Substitutions at the interface of a minibinder for sarcosine oxidase subunit gamma

The surface examined here poses a mixed chemical problem. Several basic side chains, mostly arginines, lie close to a few acidic ones, and between them run greasy patches of proline, isoleucine, leucine and tryptophan. A binder has to cover the greasy parts and also place charge so that it meets its opposite. The target is sarcosine oxidase subunit gamma from Pseudomonadota, part of an enzyme that oxidatively demethylates sarcosine. The binder is a 77-residue helical minibinder. Every statement about binding below rests on computational structure prediction: structures and outcomes alike are computed, not measured.

Target sequence: MPRLAYRSPLSGAAAPLGIVGITGRGVRLIEKPLPAMIELRGDPNDERFINGAAAALGFAPPLIPCTSAAAHGWRALWSRPDGWLLVGPQGESEAKLTALKSALAGIHHVAVDVSHRAVVLELSGDNARRVLAKGCPLDLHPRAFKAGNCARTILTGQPVLIHALSDAPAYDLYIEQGLARALWLWFKEATREYAA

Starting binder sequence: SLKEKREKIYKLAKKLEKILEVLTKLYWKYYEKDFDDEDDKKYFFKYDIYRTRAEAIYSYLYIRLKRLEEEEEEEEQ

Co-folded model of the target and the binder:
């Protein structure tokens, strides 16, 4: 498997898992190329923090729980009351981190490059919600969890961040690298009934 | 009723917000400390676990509340 073409960091000679995508009736699970990822934390009630983060991002980090905002190739995923996961194009984390630290100089914050701490799995298809429901307590009903929503939750006992990409549906799952193989194996079992 | 369910979940979410505020202040307190002290390191990891669990419950409650609000609006139409 060529690493440069597009393969999971968990695949082949470069990764321990060698993950191949799962495809079944109404379900597809793939690993996405690692994006730039920055953990941003700060006081959401401090206008200096919000304005400084917005200056560095080109948009305000979302203050409404479980929502996301995006502009200029970057997304901010609300993940906790004082924190966001910032996701952007591969290779851009250093420049964005510098911009954040400069804009937030003298203001209490955490800005840390976490690009290599996680993997991103995309789950899509008419049965994607049914698959997630086997291990995730989050209410995934389309009226409750729509495109643009995101939430930190538990999948089969493991912490994940789920971001709804579309109401078709499609989801990005942000999973710690050390947990990714176990969750991938769980997905193989959870999707078995949809195999051709 | 949907209104009664929504009000109960709203009260729970507001209570959890206060708990998350306390846990967040504790996180920032220990995050800024030197980890040479084994007690400080122990408490940091303990509170990080509690925060992760509380945040997942909060997200669940918030998403549930949003669904009930939409269902109430449908009943009123």
């Amino acid at each position: 498997m060529p690493r440069l073409a597009y393969r999971s960091p968990l695949s082949g000679a470069a990764a321990p898992l060698g993950i191949v995508g799962i495809t079944g009736r109404g379900v597809r699970l793939i690993e996405k190329p690692l994006p730039a990822m920055i953990e941003l934390r700060g006081d959401p009630n401090d206008e200096r923090f919000i304005n400084g983060a917005a200056a560095a991002l080109g948009f305000a980090p979302p203050l409404i729980p479980c929502t996301s905002a995006a502009a200029h190739g970057w997304r901010a995923l609300w993940s906790r009351p004082d924190g966001w996961l910032l996701v952007g194009p591969q290779g851009e984390s250093e420049a964005k981190l510098t911009a954040l630290k400069s804009a937030l100089a003298g203001i209490h914050h955490v800005a840390v490059d976490v690009s290599h701490r996680a993997v991103v799995l995309e789950l899509s298809g008419d049965n994607a919600r049914r698959v997630l429901a086997k291990g995730c307590p989050l209410d995934l009903h389309p009226r409750a969890f729509k495109a643009g929503n995101c939430a930190r939750t538990i999948l089969t006992g493991q912490p994940v961040l789920i971001h709804a990409l579309s109401d078709a549906p499609a989801y990005d799952l942000y999973i710690e690298q050390g947990l990714a193989r176990a969750l991938w194996l769980w997905f193989k079992e959870a999707t078995r009934e949809y195999a051709a | 009723s949907l209104k009664e369910k929504r009000e109960k979940i709203y009260k729970l979410a507001k209570k959890l917000e206060k708990i998350l505020e306390v846990l967040t202040k504790l996180y920032w307190k220990y995050y800024e400390k030197d980890f040479d002290d084994e007690d400080d390191k122990k408490y940091f990891f303990k509170y990080d676990i509690y925060r992760t669990r509380a945040e997942a419950i909060y997200s669940y409650l918030y998403i549930r509340l949003k669904r009930l609000e939409e269902e109430e609006e449908e009943e009123e139409q």

In the starting model, helix 1 of the binder lies near the target's R41, D82, H109 and V110. Helix 2 runs past R80 and R152, then P65, C66 and W78, and ends near D139, A144, R143 and K146. Each design below is made from the best design so far and compared with it.

The first design combines Y27F, E55K, Y60R and E74F. In the starting binder, Y27 packs against the target's R41 and hydrogen bonds to it, E55 forms salt bridges with R80 and R152, Y60 rests on P137, and E74 pairs with R143. Binding to the target is what is examined for this variant, and the predicted result is a large loss relative to the starting design, which is kept. The model gives no reliable placement, so new contacts cannot be read. A likely contributor is K55, whose positive charge would face the target's arginines.

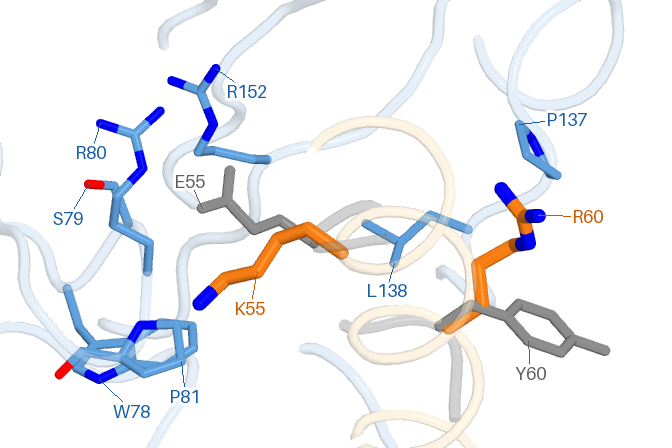
E55K and Y60R laid onto the earlier design's pose, near the target's W78, S79, R80, P81, P137, L138 and R152, with the old side chains gray, the new ones orange and the target's residues blue. Throughout, dashed lines are the polar contacts of just the one model drawn; the description keeps to bonds found in a majority of the models.

The next design carries a single substitution, Y62D. Y62 sits on helix 2 and packs against the target's P65. Applied to this binder, Y62D is predicted to be strongly detrimental to binding the target, and the starting design stays in place. Again no trustworthy pose emerges. Because nothing else changes, the loss belongs to this position; a small, charged aspartate is probably a poor partner for a proline surface.

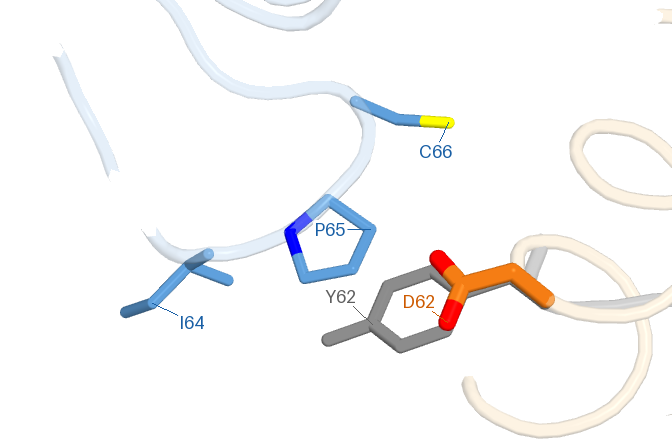
Y62D near the target's I64, P65 and C66.

Helix 1 is altered next, with T24I, W28F and Y31V. T24 packs against the target's D82. W28 covers R41, G42 and H109 and hydrogen bonds to D82, while Y31 packs against V110. Against the target, this variant is predicted to perform worse than the best design so far, and it is set aside. Its pose is too uncertain to interpret. One plausible cost is that phenylalanine cannot make the hydrogen bond W28 makes to D82, but the three substitutions are not separated.

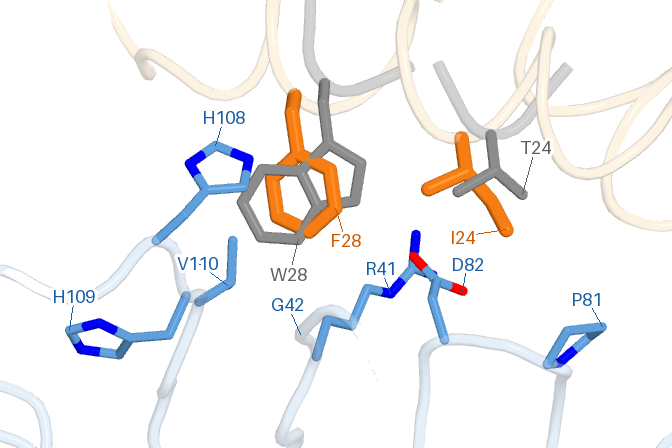
W28F and T24I near the target's R41, G42, P81, D82, H108, H109 and V110.

S59Q is tested alone. S59 lies in the middle of helix 2 and makes only slight contact with the target's C66 and W78. Binding to the target is what is examined for the S59Q variant, and the predicted result is a gain over the starting design, so Q59 is carried forward. Q59 now packs against C66, W78 and A151 and hydrogen bonds to the backbone of R152. Nearby, Y62 gains I64 and Y31 gains H108, while Y58 gives up W78 and I63 gives up F145. The longer polar side chain probably helps by reaching what serine cannot.

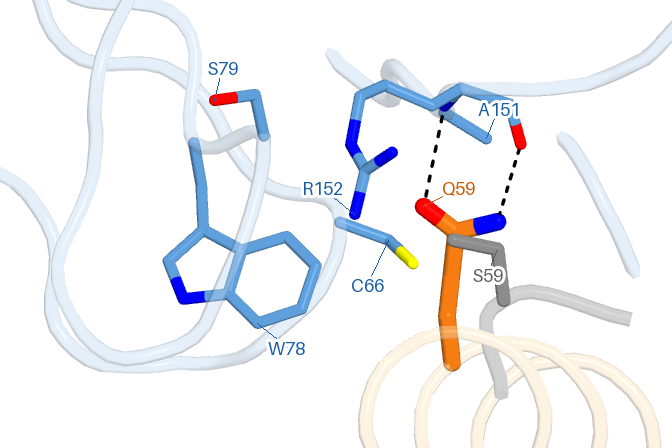
S59Q near the target's C66, W78, S79, A151 and R152.

Y62H, I63V and E71A follow together. Y62 packs against the target's I64 and P65, I63 against C66, L138 and A144, and E71 lightly touches R143. Applied to this binder, the combination is predicted to be detrimental to binding the target, and it is not kept. H62 rests on P65 and C66, and V63 on L138, D139, A144 and F145; A71 makes no lasting contact. Q59 even adds contacts with S79 and R152. The contacts therefore do not plainly explain the loss, though removing a negative charge near R143 may contribute.

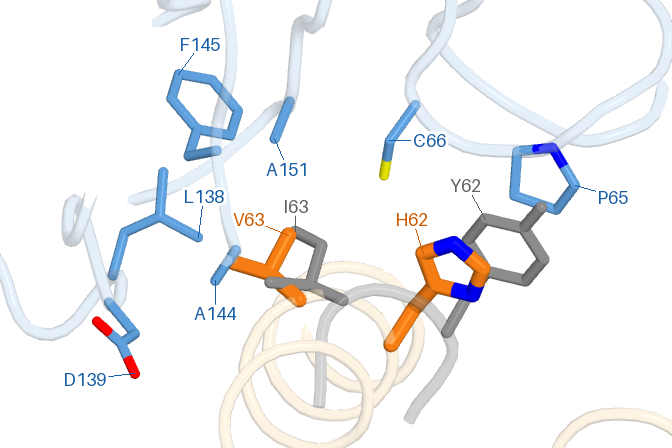
I63V and Y62H near the target's P65, C66, L138, D139, A144, F145 and A151.

Another group on helix 2 is E55K, Y58V, Y62W and I63Y. In the best design so far, E55 packs against the target's R80 and P81 and pairs with R80, despite D82 nearby. Y58 packs against P65 and P81, Y62 against I64 and P65, and I63 against C66, L138 and A144. Against the target, this variant is predicted to perform far worse than the best design so far, which remains unchanged. No new contacts can be assigned with confidence. Lysine at position 55 would repel R80, a likely part of the problem.

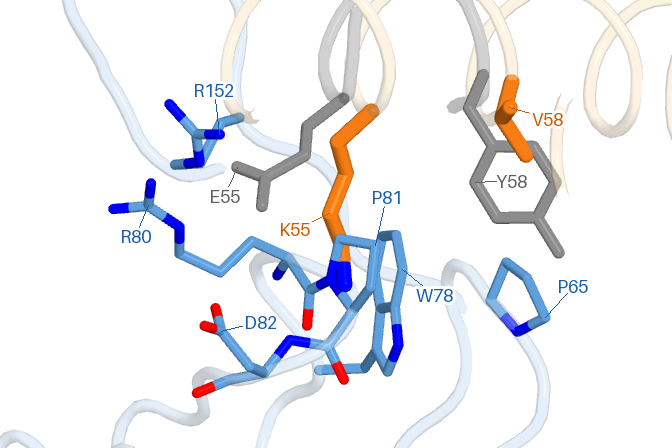
E55K and Y58V laid onto the earlier design's pose, near the target's P65, W78, R80, P81, D82 and R152.

The following design has K25E, Y62F and R67H. K25 lightly touches the target's D43 and N45, Y62 packs against I64 and P65, and R67 packs against D139, H141 and A144 with a salt bridge to D139. Binding to the target is what is examined for this variant, and the predicted result is a loss relative to the best design so far, which stands. F62 keeps only P65; H67 keeps its neighbors but has a hydrogen bond to D139 in place of the salt bridge. Y60 gains P137, L138 and T153. E25 makes no steady contact, and its negative charge near D43 may be unwelcome.

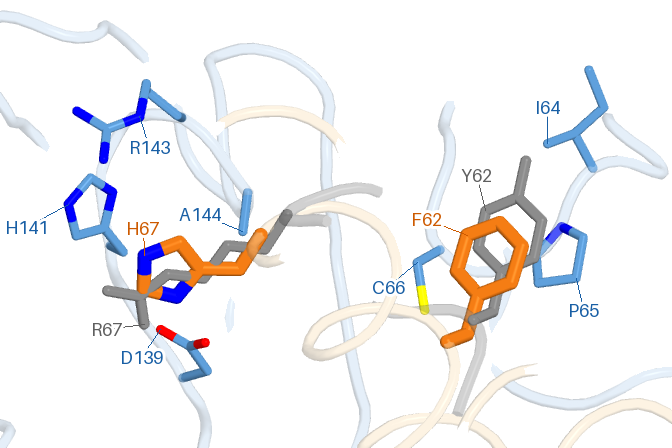
R67H and Y62F near the target's I64, P65, C66, D139, H141, R143 and A144.

T24L, K29R, E55L and E74A are combined next. T24 packs against the target's D82, K29 brushes H108, E55 pairs with R80, and E74 pairs with R143. Applied to this binder, these substitutions are predicted to be strongly detrimental to binding the target, and none is carried forward. The variant has no dependable pose. A reasonable inference is that E55L and E74A matter, since both remove negative charge that faces arginine.

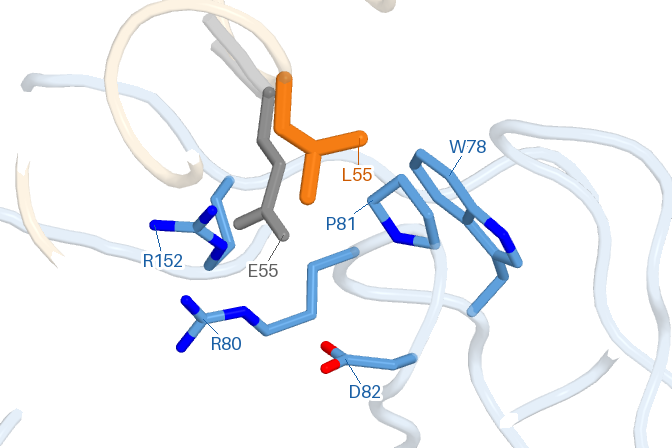
E55L laid onto the earlier design's pose, near the target's W78, R80, P81, D82 and R152.

Y31V, R51E, E55D and Y62Q come next. Y31 packs against the target's H108 and V110. R51 pairs with D82 but sits close to the like charges of R41 and R80. E55 pairs with R80, and Y62 covers I64 and P65. Against the target, this variant is predicted to perform worse than the best design so far and is dropped. The binder shifts on the surface. E51 forms salt bridges with R41 and R80, D55 pairs with R152, and V31 keeps V110, but Q62 has no lasting contact. Helix 1 also loses ground: T24 leaves D82, and W28 leaves G42 and D43. The uncovered patch at I64 and P65 may account for part of the loss.

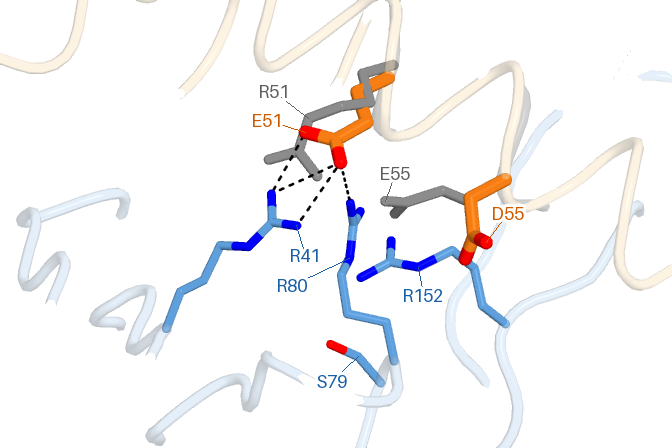
E55D and R51E, with the old binder laid onto the new pose, near the target's R41, S79, R80 and R152.

E21V, K66S and E70D are then made together. E21 grazes the target's N45, K66 grazes R143 and A144, and E70 packs against R143 and pairs with K146. Binding to the target is what is examined for this variant, and the predicted result is a large loss relative to the best design so far, which is retained. Yet D70 keeps both of its partners, S66 gains a hydrogen bond to the backbone of R143, and V21 still grazes N45. The contacts offer no explanation for so large a drop.

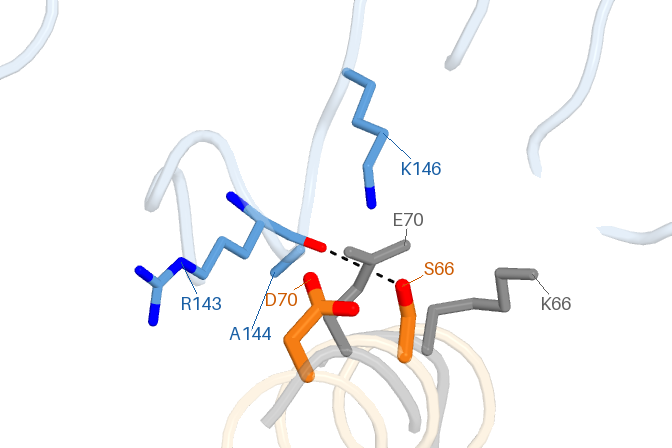
E70D and K66S near the target's R143, A144 and K146.

The next group is W28F, E55Y, Q59N and Y62R. W28 covers the target's R41, G42, D43, D82, H108 and H109 and hydrogen bonds to D82. E55 pairs with R80, Q59 packs against C66, W78 and A151 and bonds to the backbone of R152, and Y62 packs against I64 and P65. Applied to this binder, the group is predicted to be strongly detrimental to binding the target, and it is discarded. The pose cannot be trusted. Tyrosine at position 55 lacks the negative charge that answers R80, which is one likely cost among several.

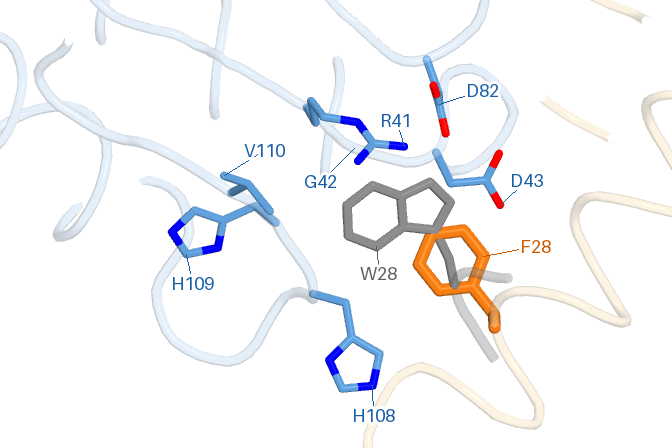
W28F laid onto the earlier design's pose, near the target's R41, G42, D43, D82, H108, H109 and V110.

W28F and Q59N appear again, now with Y31V and I63V. Besides the contacts of W28 and Q59 just described, Y31 packs against the target's H108 and V110, and I63 against C66, L138 and A144. Against the target, this variant is predicted to perform far worse than the best design so far, which is unchanged. The new contacts remain unresolved. All four substitutions shorten or shrink a side chain, so lost coverage is a fair inference.

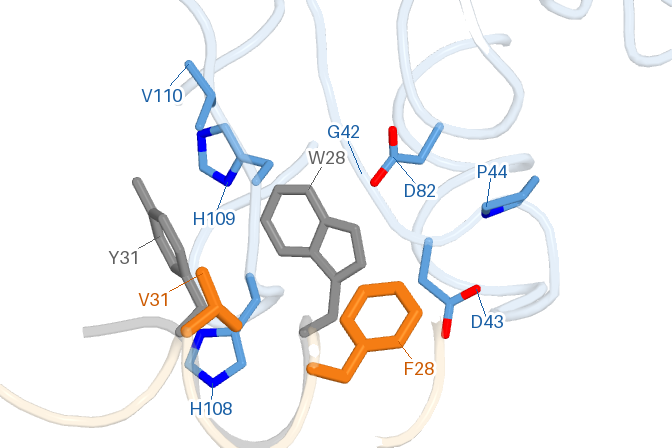
W28F and Y31V laid onto the earlier design's pose, near the target's G42, D43, P44, D82, H108, H109 and V110.

E21K, E55D, I63V and E73K are examined together. E21 grazes the target's N45, E55 pairs with R80, I63 packs against C66, L138 and A144, and E73 touches nothing steadily. Binding to the target is what is examined for this variant, and the predicted result is near parity with the best design so far, so it is not adopted. D55 keeps R80, and V63 exchanges C66 for D139 and F145. K21 and K73 make no steady contact. D48 gains salt bridges with R41 and R80, while E70 loses K146 and Y62 loses I64. These gains and losses may roughly cancel.

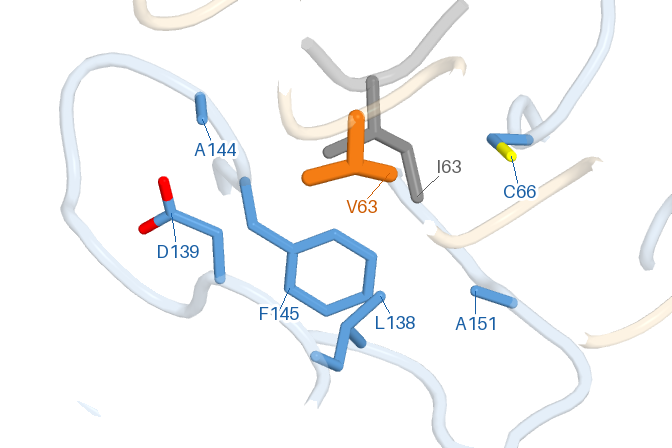
I63V near the target's C66, L138, D139, A144, F145 and A151.

E55D and I63V return alongside T24I and Y60H. T24 packs against the target's D82, E55 pairs with R80, I63 covers C66, L138 and A144, and Y60 currently has no steady contact. Applied to this binder, the combination is predicted to be beneficial for binding the target, and all four substitutions are carried forward. I24 reaches P81 as well as D82, D55 keeps R80, and V63 adds D139 and F145. H60 packs against P137, L138 and T153 and hydrogen bonds to T153. Y58 regains W78, D48 pairs with R41, and Y62 loses I64. The new contacts of H60 are a plausible source of the gain, but no design isolates them.

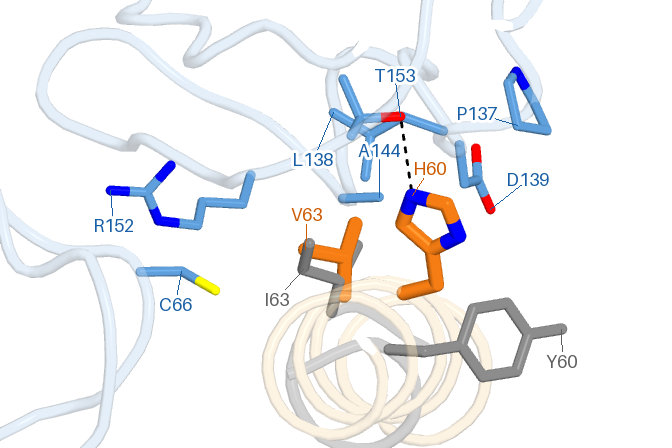
I63V and Y60H near the target's C66, P137, L138, D139, A144, R152 and T153.

K5Q, D55Y and Q59A are made next. K5 has no steady contact. D55 pairs with the target's R80, and Q59 packs against C66, W78, A151 and R152 with hydrogen bonds to the backbone of S79 and R152. Against the target, this variant is predicted to perform worse than the best design so far, and it goes no further. Q5 remains without contact, Y55 packs against R80 and P81, and A59 keeps only W78. R51 also loses its salt bridge with D82. Alanine cannot make the side-chain hydrogen bonds of Q59, which probably contributes.

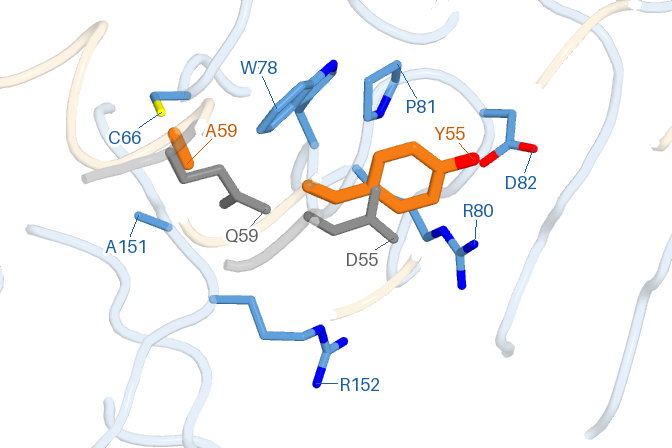
Q59A and D55Y near the target's C66, W78, R80, P81, D82, A151 and R152.

R51E is tried again, this time with A56I and R67G. R51 pairs with the target's D82 but lies near R41 and R80, A56 packs against R152, and R67 packs against D139, H141 and A144 and pairs with D139. Binding to the target is what is examined for this variant, and the predicted result is a gain over the best design so far, so the three substitutions are kept. E51 forms salt bridges with R41 and R80, though D82 is close. I56 extends from R152 to T153 and I154, while G67 only grazes R143 and A144. D55 gains R152 and L20 gains P81; D48 loses R41. The reversed charge at position 51 likely helps, but the credit remains shared.

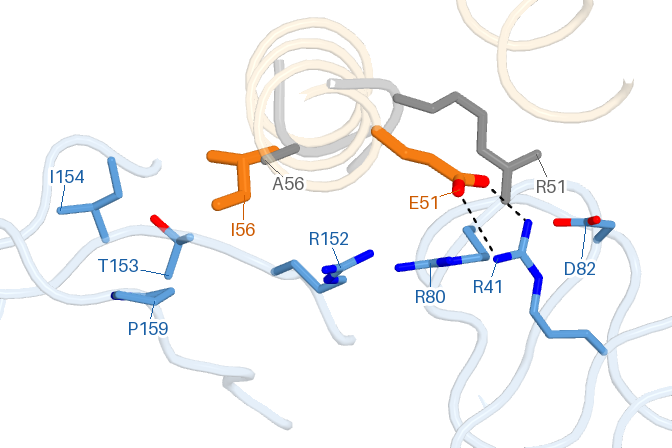
R51E and A56I near the target's R41, R80, D82, R152, T153, I154 and P159.

Y58R is tested alone. Y58 packs against the target's P65 and W78. Applied to this binder, Y58R is predicted to be strongly detrimental to binding the target, and Y58 is retained. R58 only grazes W78 and P81. D55 loses its contacts with R80 and R152, and L20 loses P81, while K66 gains A144. With no other substitution present, the loss belongs to this one, probably because a flexible charged side chain replaces an aromatic one on a greasy patch.

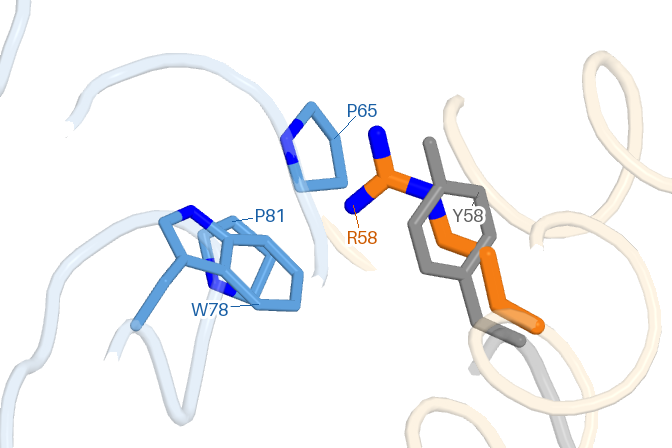
Y58R near the target's P65, W78 and P81.

The overall best is therefore the design that adds R51E, A56I and R67G to S59Q, T24I, E55D, Y60H and I63V. It is predicted to be a large improvement over the starting binder.

Final binder sequence: SLKEKREKIYKLAKKLEKILEVLIKLYWKYYEKDFDDEDDKKYFFKYDIYETRADIIYQHLYVRLKGLEEEEEEEEQ

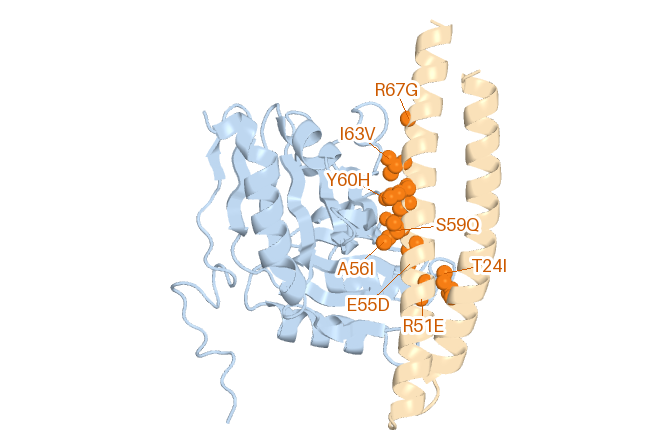
The whole final complex, with the target pale blue, the binder pale orange and the side chains that differ from the start shown as orange spheres.

The predictions favor a binder that matches each part of this surface in kind. The firmest lessons come from single substitutions. Position 58 needs an aromatic side chain over the target's P65 and W78, and arginine there is heavily penalized. Position 62 favors tyrosine beside P65; aspartate alone is strongly unfavorable, and every other replacement appears only in losing groups. Position 59 favors glutamine, long enough to pack near W78 and bond to the strand backbone, whereas asparagine and alanine occur only in losing combinations.

Other lessons are less certain because the substitutions came together. Position 55 seems to need an acid facing R80 and R152: aspartate is accepted in the best design, while lysine, leucine and tyrosine appear only in losses. Glutamate at position 51 answers R41 and R80, although it features in one losing group as well as a winning one. W28 and Y31 are best left alone, since their smaller replacements never appear in a gain. Histidine at position 60, isoleucine at 24 and 56, and valine at 63 suit the best design, but none is proven individually, and T24I and I63V also occur in losses. Near R143 and K146, the acids at 70, 71 and 74 are sensibly kept. What the predictions advise against is positive charge facing the arginines, and small or charged side chains where an aromatic one covers P65 and W78.